Side-chain substitutions in a minibinder against cytidine deaminase

The target was a cytidine deaminase from Alphaproteobacteria.

Target sequence: MNTPPKSPEEMLITAAQAAKEHSYSPYSNFPVGAAVLLEDGQVFTGTNIENASYGLTCCAERVALFSARTASAAKVAGLAISIGRAGVDLPKESLVPCGACRQVMSEFLAPETPVYVEGNRTFTMGELLPHSFKLTR

Starting binder sequence: GDDDDDDDDDDDRARLLARLDYFEQMGRENIRLIRLYLANGNDENARIFARDTKGQFARFRLLLMADYQDPPIRRRIRRSYLNSVRQVERAMRR

Predicted complex (target, then binder):
């Protein structure tokens, strides 16, 4: 009998880890998985899907968020990210979302919403992008 | 057909060049965002993102170095890394 996950953080990191196994990252060889928990209890996952034209690459966070938003208008309760591949030690400072994905995340996550990064500390959305662009009006 | 053992070297070279090009494209996109933050007076976000971007370049260098052991190739990876870091530093001086 497997021990079930006990916290949203543990559950979401586990889901992000599992999603990471399906990464398509032939250019970076750097798999990433993400998991989004909505306030209605639903969980959505994503993985990075790279393209030879970098502007067309979709990061794992974006895939997970777009899937969640397509399925539900519920607010985001949390987001988890699993970064990296076995056999390569990476500095903790490099275990963060990319800047483009932080802007996408800020569209859906309130500043206080937790962002769990495997192998790093928990951030809030506000820490990751203190001054997001906003529509005027 | 042809006995084309030399074509394997060309394919490996083409794959490396595609990966370096992907990395350099990433660099250009990240610098564009840094400049956007600076243009909007958001110096704090620009500094945070510049530091994180240099970290992402260092990560990419480590990943490529793990995949390639040939000294001329590793030298090219290092050169691409150093050029990318310099471009970030240049963007922040504005």
């Amino acid at each position: 009998m497997n021990t079930p996950p006990k916290s949203p953080e543990e559950m979401l990191i586990t889901a992000a880890q599992a999603a990471k196994e399906h990464s398509y990252s032939p250019y970076s060889n750097f798999p990433v998985g993400a998991a989004v928990l909505l306030e209605d209890g639903q969980v959505f996952t994503g993985t990075n899907i790279e393209n030879a034209s970098y502007g067309l690459t979709c990061c794992a966070e974006r895939v997970a968020l777009f899937s969640a938003r397509t399925a539900s208008a519920a607010k985001v309760a949390g987001l988890a990210i699993s970064i990296g591949r076995a056999g390569v030690d990476l500095p903790k400072e490099s275990l963060v979302p990319c800047g483009a994905c932080r802007q996408v995340m800020s569209e859906f996550l309130a500043p206080e919403t937790p962002v769990y990064v495997e192998g790093n500390r928990t951030f809030t959305m506000g820490e990751l992008l203190p001054h997001s662009f906003k529509l005027t009006r | 057909g042809d006995d084309d053992d030399d074509d394997d070297d060309d394919d490996d070279r083409a794959r490396l060049l595609a990966r370096l090009d992907y990395f350099e494209q990433m660099g250009r996109e990240n610098i564009r965002l840094i400049r956007l933050y600076l243009a909007n007076g958001n110096d704090e976000n620009a500094r945070i993102f510049a530091r994180d971007t240099k970290g992402q370049f260092a990560r990419f260098r480590l990943l490529l170095m793990a995949d390639y052991q040939d000294p001329p190739i590793r030298r090219r990876i290092r050169r691409s890394y150093l050029n990318s870091v310099r471009q970030v530093e240049r963007a922040m001086r504005r």

However plausible they seem, the structures and binding effects described here were computed, not measured.

The first mutant had isoleucine in place of binder Arg59, a second-helix residue that lay against target Phe30, Leu90 and Ser94 and hydrogen-bonded to the Ser94 backbone. The substitution was predicted to be neutral, so the starting design remained the incumbent, the best design so far and the parent of the next mutant. Isoleucine touched the same residues without the hydrogen bond, suggesting that packing mattered more here than charge.

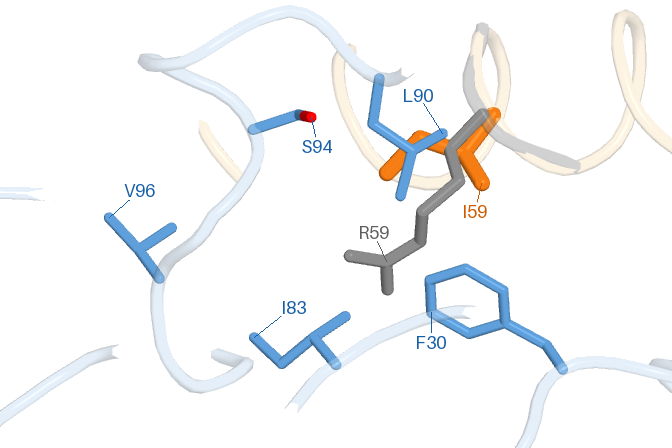
Isoleucine (orange) in place of Arg59 (gray), with target residues including Phe30, Leu90 and Ser94 in blue. In every panel, a dashed line is a polar contact in that particular model; some don't hold up in repeat predictions, and the text doesn't count them.

Asparagine in place of Gln25 was paired with glutamate in place of Asp52. From the first helix, Gln25 had hydrogen-bonded to the backbone of target Ala52 and Tyr54; from the second, Asp52 had touched target Val96 and formed a salt bridge with Arg102. The modelled interface deteriorated. Asn25 only grazed the tyrosine, while Glu52 kept the salt bridge but left the valine. Both substitutions preserved the functional group, so side-chain length was the likely problem at one or both sites.

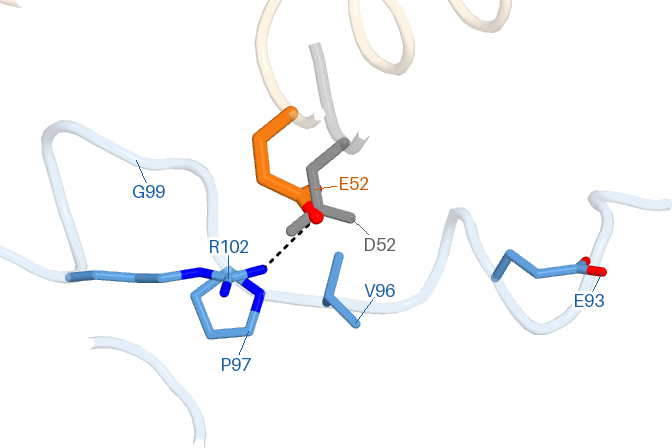
Glutamate in place of binder Asp52, with target Val96 and Arg102.

The next mutant carried asparagine in place of Tyr37, which rested on target Phe133, and aspartate in place of Glu44, which hydrogen-bonded to target His131. Predicted binding was essentially unchanged, and the incumbent stayed. Both shorter side chains made only glancing contact, implying that the original interactions contributed little or were offset by a new contact between binder Phe49 and target Leu129.

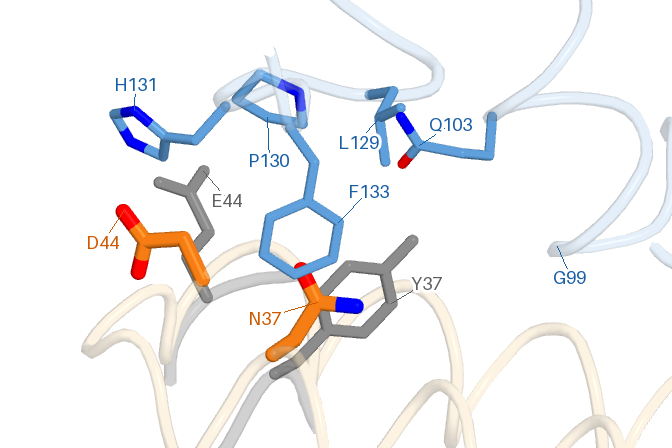
Asparagine in place of Tyr37 and aspartate in place of Glu44, with target His131 and Phe133.

Glutamate was then put in place of binder Asn30, in the first helix, and histidine in place of Tyr81, in the third. Neither original residue had a lasting contact with the target. The pair was predicted to strengthen binding and was carried forward. Glu30 hydrogen-bonded to the backbone of target Gly99, and binder Phe49 gained contacts with target Arg102 and Leu129, while His81 stayed off the interface. A carboxylate is a good partner for a backbone amide, but neither substitution was tested alone, so the source of the gain was uncertain.

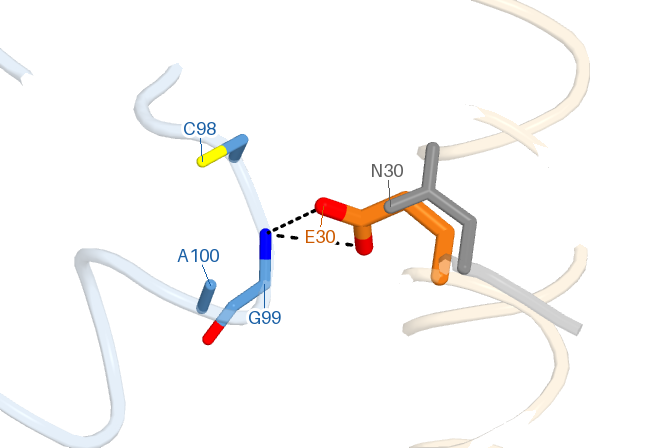
Glutamate in place of binder Asn30, with target Cys98, Gly99 and Ala100.

A broader mutant had alanine in place of Glu29, glutamate in place of Asn42, leucine in place of Asn45 and serine in place of Arg59. Glu29 had touched target Tyr54, both asparagines had hydrogen-bonded to the backbone of target His131, and Arg59 had covered target Phe30 and Leu90. This mutant was inferior by the score. Ala29 still touched the tyrosine, but Glu42 disengaged, Leu45 lay against target Leu129, and Ser59 made only a hydrogen bond to target Ser94. The loss of backbone bonds, nonpolar packing or both could have been responsible.

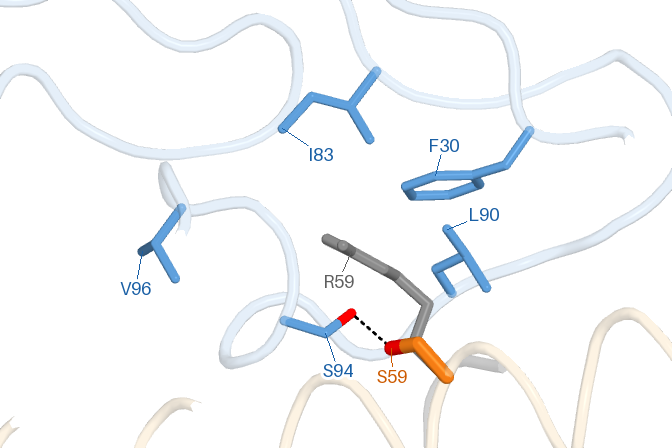
Serine in place of Arg59, with target Phe30, Leu90 and Ser94.

Tryptophan in place of Arg59 was tested alone, at the same patch of target Phe30, Leu90 and Ser94. It was predicted to impair binding. The ring touched these residues, but binder Gln56, Leu62 and Leu63 lost their respective contacts with target Cys98, Pro91 and Val88. Because isoleucine had given up the arginine's hydrogen bond without penalty, the likelier cause was a rigid, bulky ring disturbing its neighbours.

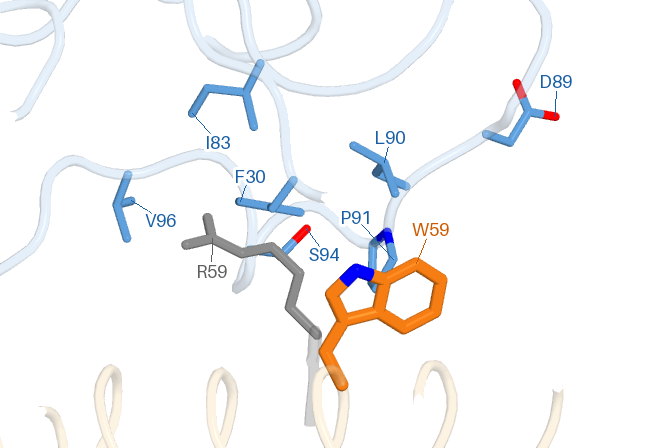
Tryptophan in place of Arg59, with target Phe30, Leu90, Pro91 and Ser94.

In the middle of the second helix, alanine went in place of Gly55, which had scarcely reached target Ser94, and isoleucine in place of Gln56, which had touched target Cys98. The modelled interface improved, and this mutant became the incumbent. Ala55 settled against target Glu93 and Ser94, Ile56 met target Val96 as well as Cys98, and binder Glu30 gained a hydrogen bond to the backbone of target Ala100. Together the substitutions probably filled spare space with nonpolar atoms; alanine also favors a helix more than glycine does.

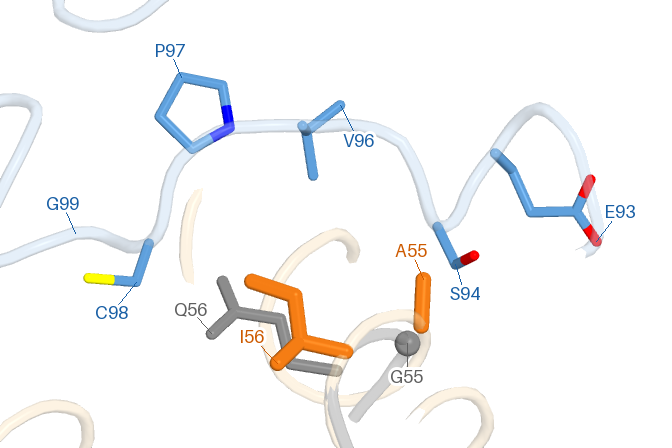
Alanine in place of Gly55 and isoleucine in place of Gln56, with target Glu93, Ser94, Val96 and Cys98.

Next came lysine in place of Tyr22 and alanine in place of Leu33, both in the first helix. The tyrosine had nestled among target Tyr27, Glu50 and Tyr54 and hydrogen-bonded to Thr57, while the leucine had covered target Gly99 and Ala100. The pair was predicted to be strongly deleterious. Lys22 reached target Ala52 and Tyr54 but lacked the ring's other contacts, and Ala33 fell short of the target. Lost packing at either site could have explained the result.

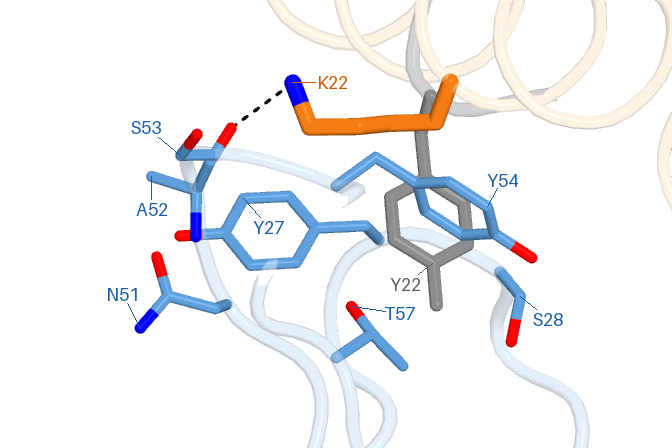
Lysine in place of Tyr22, with target Tyr27, Ala52, Tyr54 and Thr57.

Phenylalanine in place of Leu36 altered a residue late in the first helix that leaned on target Phe133. The score scarcely moved, and leucine was retained. The new ring found no stable contact, suggesting that this interaction with the target's tail was dispensable.

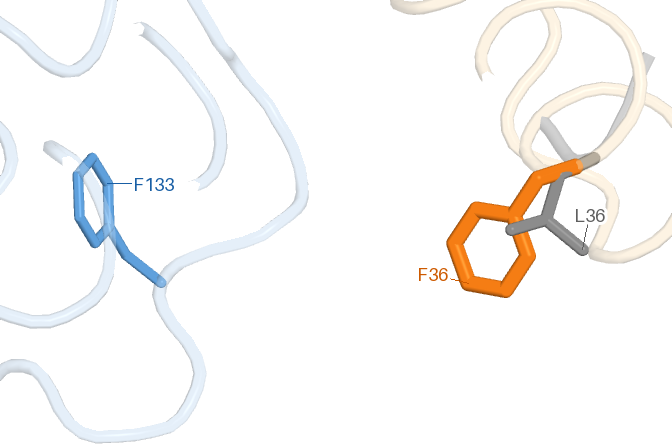
Phenylalanine in place of Leu36, with target Phe133.

Another mutant combined aspartate in place of Glu29, beside target Tyr54, with glycine in place of Tyr37, which by now touched target Leu129 and hydrogen-bonded to Gln103. These substitutions were predicted to weaken binding. Asp29 kept its contact, Gly37 had none, and binder Phe49 parted from target Arg102. Asparagine had earlier been tolerated at position 37, so loosening of the helix by glycine, or an effect of Asp29, seemed likelier than loss of the ring alone.

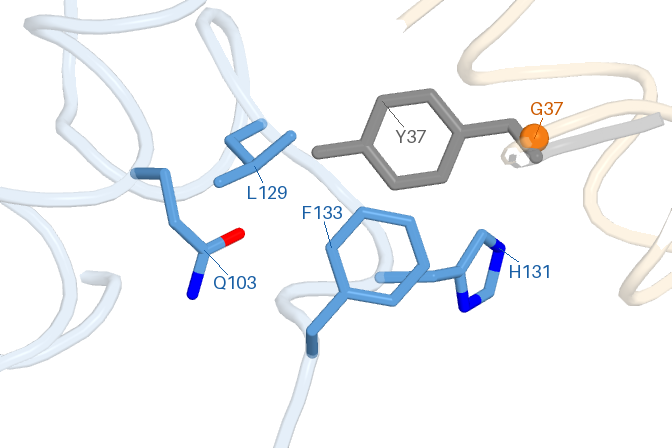
Glycine in place of Tyr37, with target Gln103 and Leu129.

The second helix then received phenylalanine in place of Asn45, methionine in place of Ile48, asparagine in place of Ala55 and glutamine in place of Leu62. On the target, the old residues had respectively contacted His131, Pro130, Glu93 with Ser94, and Leu90 with Pro91. The modelled interface deteriorated sharply. Phe45 lay on target Leu129 and Pro130 without the asparagine's backbone hydrogen bond, Asn55 retained only target Glu93, and Met48 and Gln62 hardly touched the surface. Several losses probably added up.

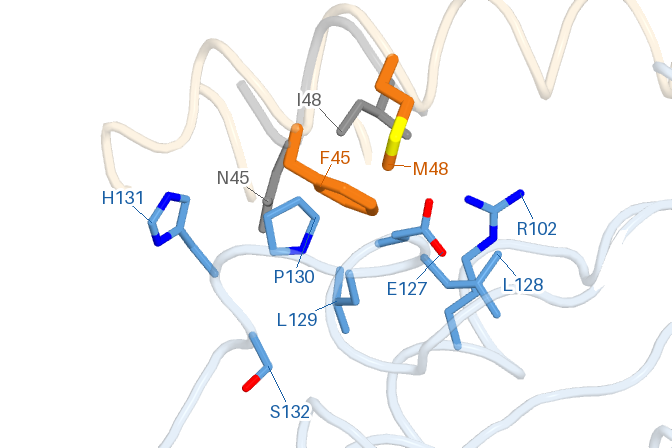
Phenylalanine in place of Asn45 and methionine in place of Ile48, with target Leu129, Pro130 and His131.

Aspartate in place of Glu30 was accompanied by glutamate in place of Tyr37. Glu30 had hydrogen-bonded to the backbone of target Gly99 and Ala100, and Tyr37 had engaged target Gln103 and Leu129. The combination was predicted to be neutral and was not adopted. Neither new residue held a steady contact, so the contacts did not explain the outcome. It cautioned against treating the hydrogen bonds of Glu30 as essential.

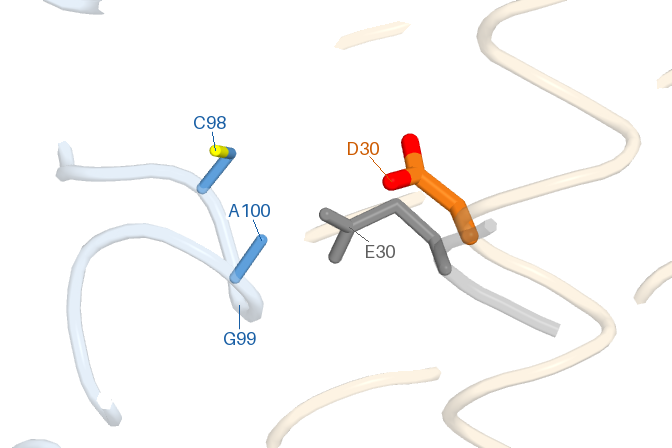
Aspartate in place of binder Glu30, with target Cys98, Gly99 and Ala100.

Serine in place of Glu30 was tried with tyrosine in place of Arg59, changing the partners of target Gly99 and Ala100 and of target Phe30, Leu90 and Ser94, respectively. By the score, the mutant was far inferior. Ser30 lost touch with the target, and Tyr59 kept the nonpolar contacts but left target Ser94. Since the Glu30 contacts had just been lost without evident cost, a poor fit of another aromatic ring at position 59 was plausible, though not isolated.

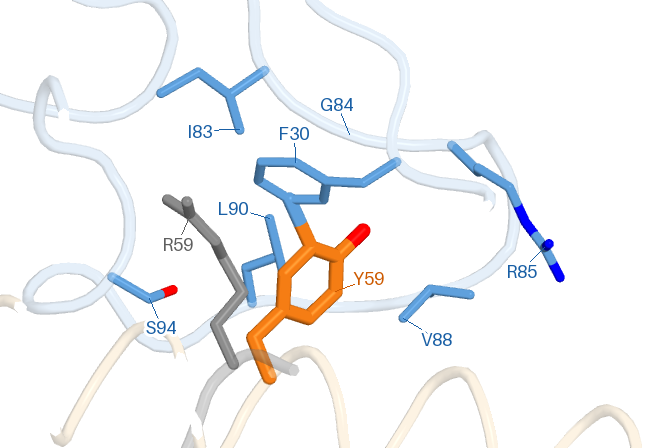
Tyrosine in place of Arg59, with target Phe30, Leu90 and Ser94.

The following mutant had tyrosine in place of Asn45, the partner of the target's His131 backbone, and glycine in place of Asp67, which hydrogen-bonded to target Asn29 and formed a salt bridge with Arg85. It was predicted to weaken binding greatly. Tyr45 lay against target Pro130 and His131 without the hydrogen bond, Gly67 made no lasting contact, and binder Arg19 lost its bonds to the backbone of target Tyr27 and Ser28. Removing polar anchors from both ends of the second helix may have unseated the binder.

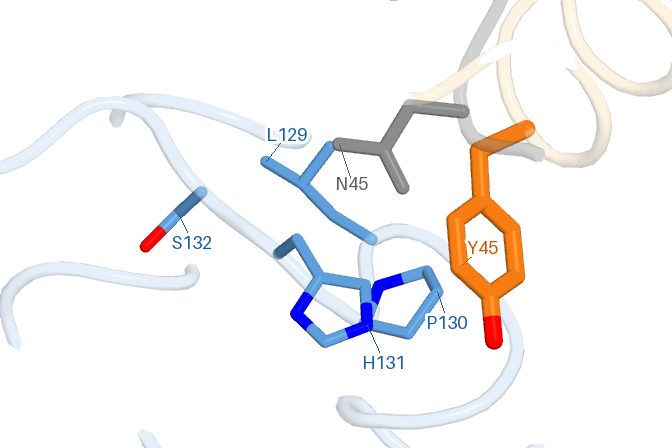
Tyrosine in place of Asn45, with target Pro130 and His131.

Glutamate in place of Gln25, tyrosine in place of Glu30, phenylalanine in place of Leu33 and glutamate in place of Asp52 were introduced together. Gln25 had bonded to target Ala52 and Tyr54, Glu30 and Leu33 had shared target Gly99 and Ala100, and Asp52 had met target Val96 and Arg102. The set was predicted to impair binding severely. Glu25 made new hydrogen bonds to target Ser53 and Gly55, but neither ring engaged target Gly99, and Glu52 kept only its salt bridge. The rings may have been too bulky, and Glu52 had already appeared in an inferior mutant.

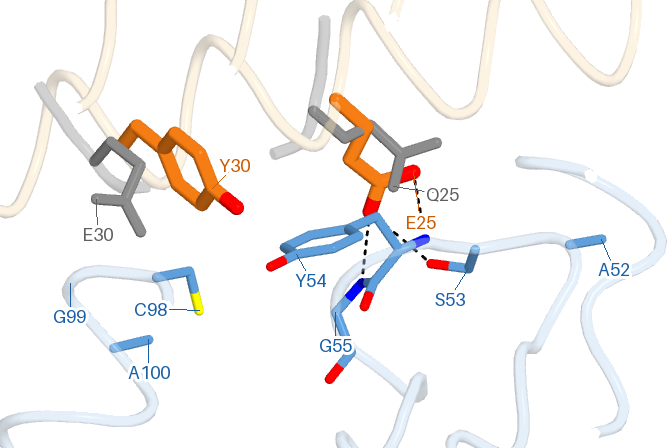
Glutamate in place of Gln25 and tyrosine in place of Glu30, with target Ser53, Tyr54, Cys98 and Gly99.

Another combination placed phenylalanine in place of Met26, leucine in place of Asn42, valine in place of Leu63 and leucine in place of Ser80. Met26 had touched target Tyr54, the loop residue Asn42 had bonded to the backbone of target His131, and Leu63 had met target Phe30 and Val88; Ser80 lay off the interface. The combination was predicted to be beneficial, and all four were kept. Phe26 spanned target Tyr54 and Cys98, Leu42 rested on target His131 and Phe133, and Val63 met target Asn29 and Phe30, while Leu80 stayed clear. Better nonpolar packing was the likely reason, although no single substitution could be credited.

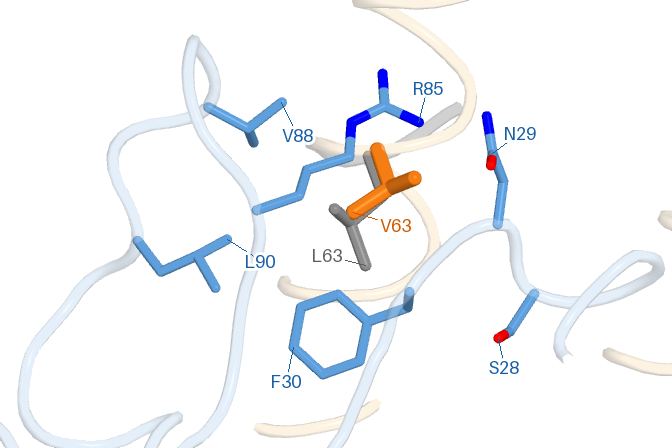
Valine in place of Leu63, with target Asn29, Phe30 and Val88.

Isoleucine in place of Phe49 changed a second-helix residue lying against target Gly99, Arg102 and Leu129. This mutant was superior by the score and became the incumbent. Isoleucine kept the same partners, while binder Glu30 regained contact with target Cys98 and binder Leu33 left target Ala100. The smaller side chain perhaps fitted more comfortably, but the contacts alone gave no clear explanation.

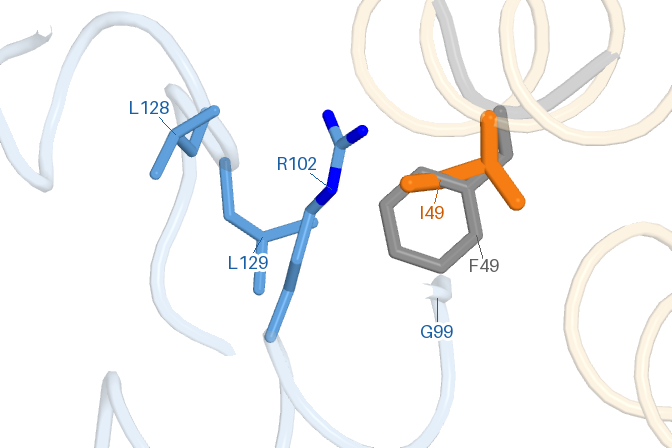
Isoleucine in place of Phe49, with target Gly99, Arg102 and Leu129.

Early in the first helix, phenylalanine went in place of Leu16, which had no regular partner, and valine in place of Ala18, which touched target Tyr27. The modelled interface was about as good as before, and neither substitution was kept. Phe16 remained out of contact and Val18 met the same tyrosine, so the added bulk apparently found little more to cover.

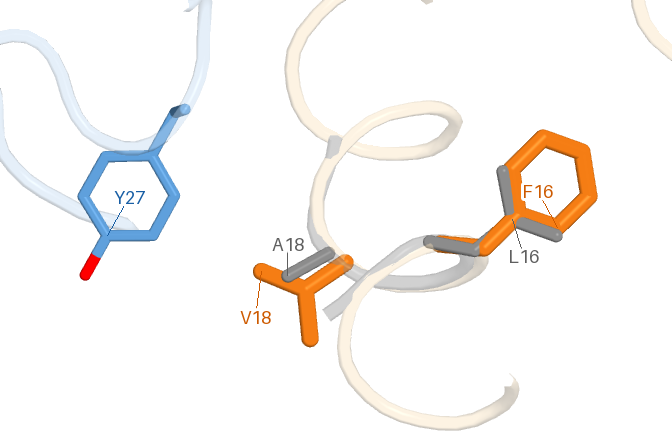
Phenylalanine in place of Leu16 and valine in place of Ala18, with target Tyr27.

Aspartate in place of Glu30 was also combined with threonine in place of Asn45. The glutamate had bonded to the target backbone at Gly99 and Ala100, and the asparagine at His131. The pair was predicted to be deleterious. Asp30 only brushed its site, Thr45 retained just target Leu129, and binder Glu44 lost its hydrogen bond to target His131. Because Asp30 had been tolerated in another combination, the loss of Asn45 was the more probable cause.

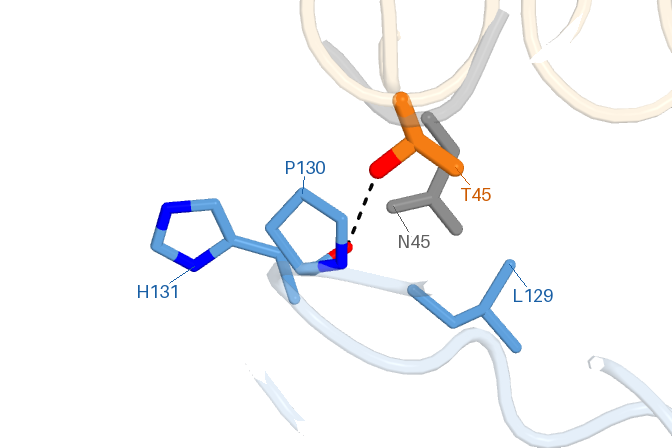
Threonine in place of Asn45, with target Leu129, Pro130 and His131.

The best design overall was therefore the mutant that introduced Ile49, which also inherited Phe26, Glu30, Leu42, Ala55, Ile56, Val63, Leu80 and His81. It was far superior to the starting design by the score, and its interface was predicted with confidence.

Final binder sequence: GDDDDDDDDDDDRARLLARLDYFEQFGREEIRLIRLYLANGLDENARIIARDTKAIFARFRLVLMADYQDPPIRRRIRRLHLNSVRQVERAMRR

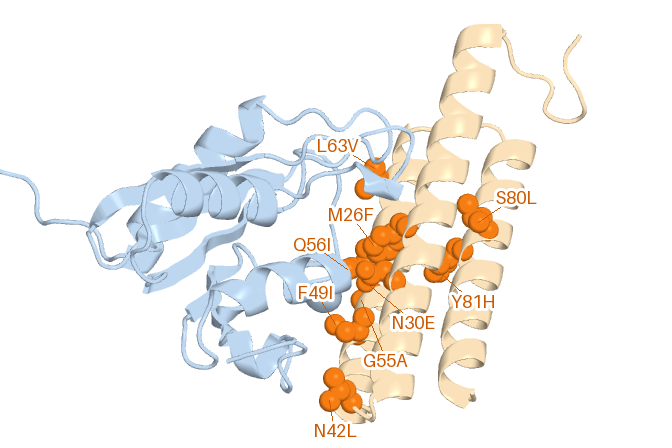
The final complex, with the target in pale blue, the binder in pale orange and the side chains that differ from the start as orange spheres.

The predictions favored two binder helices carrying closely fitted nonpolar side chains. In the second, these were isoleucine at position 49, the only gain traced to a single substitution, and alanine and isoleucine at 55 and 56, facing the target between Glu93 and Cys98. In the first, aromatic rings at 22 and 26 met target Tyr54, and leucine at 33 covered target Gly99. Leucine at 42 and valine at 63 were favored as part of a group. Position 59 accepted arginine or isoleucine against target Phe30 and Leu90, whereas positions 16, 18 and 36 gained nothing from extra bulk.

The predictions also favored keeping polar groups of suitable reach: binder Gln25 and Asn45 against the target backbone, and binder Asp52 and Asp67 opposite target Arg102 and Arg85. Every mutant lacking Asn45 was inferior, although each carried other substitutions. With the same caution about combined changes, the results argued against aromatic rings at binder positions 30, 33 and 59, glutamate at 52, shorter side chains at 29, glycine in the contacting helices, and giving up the packing of Tyr22 and Leu33.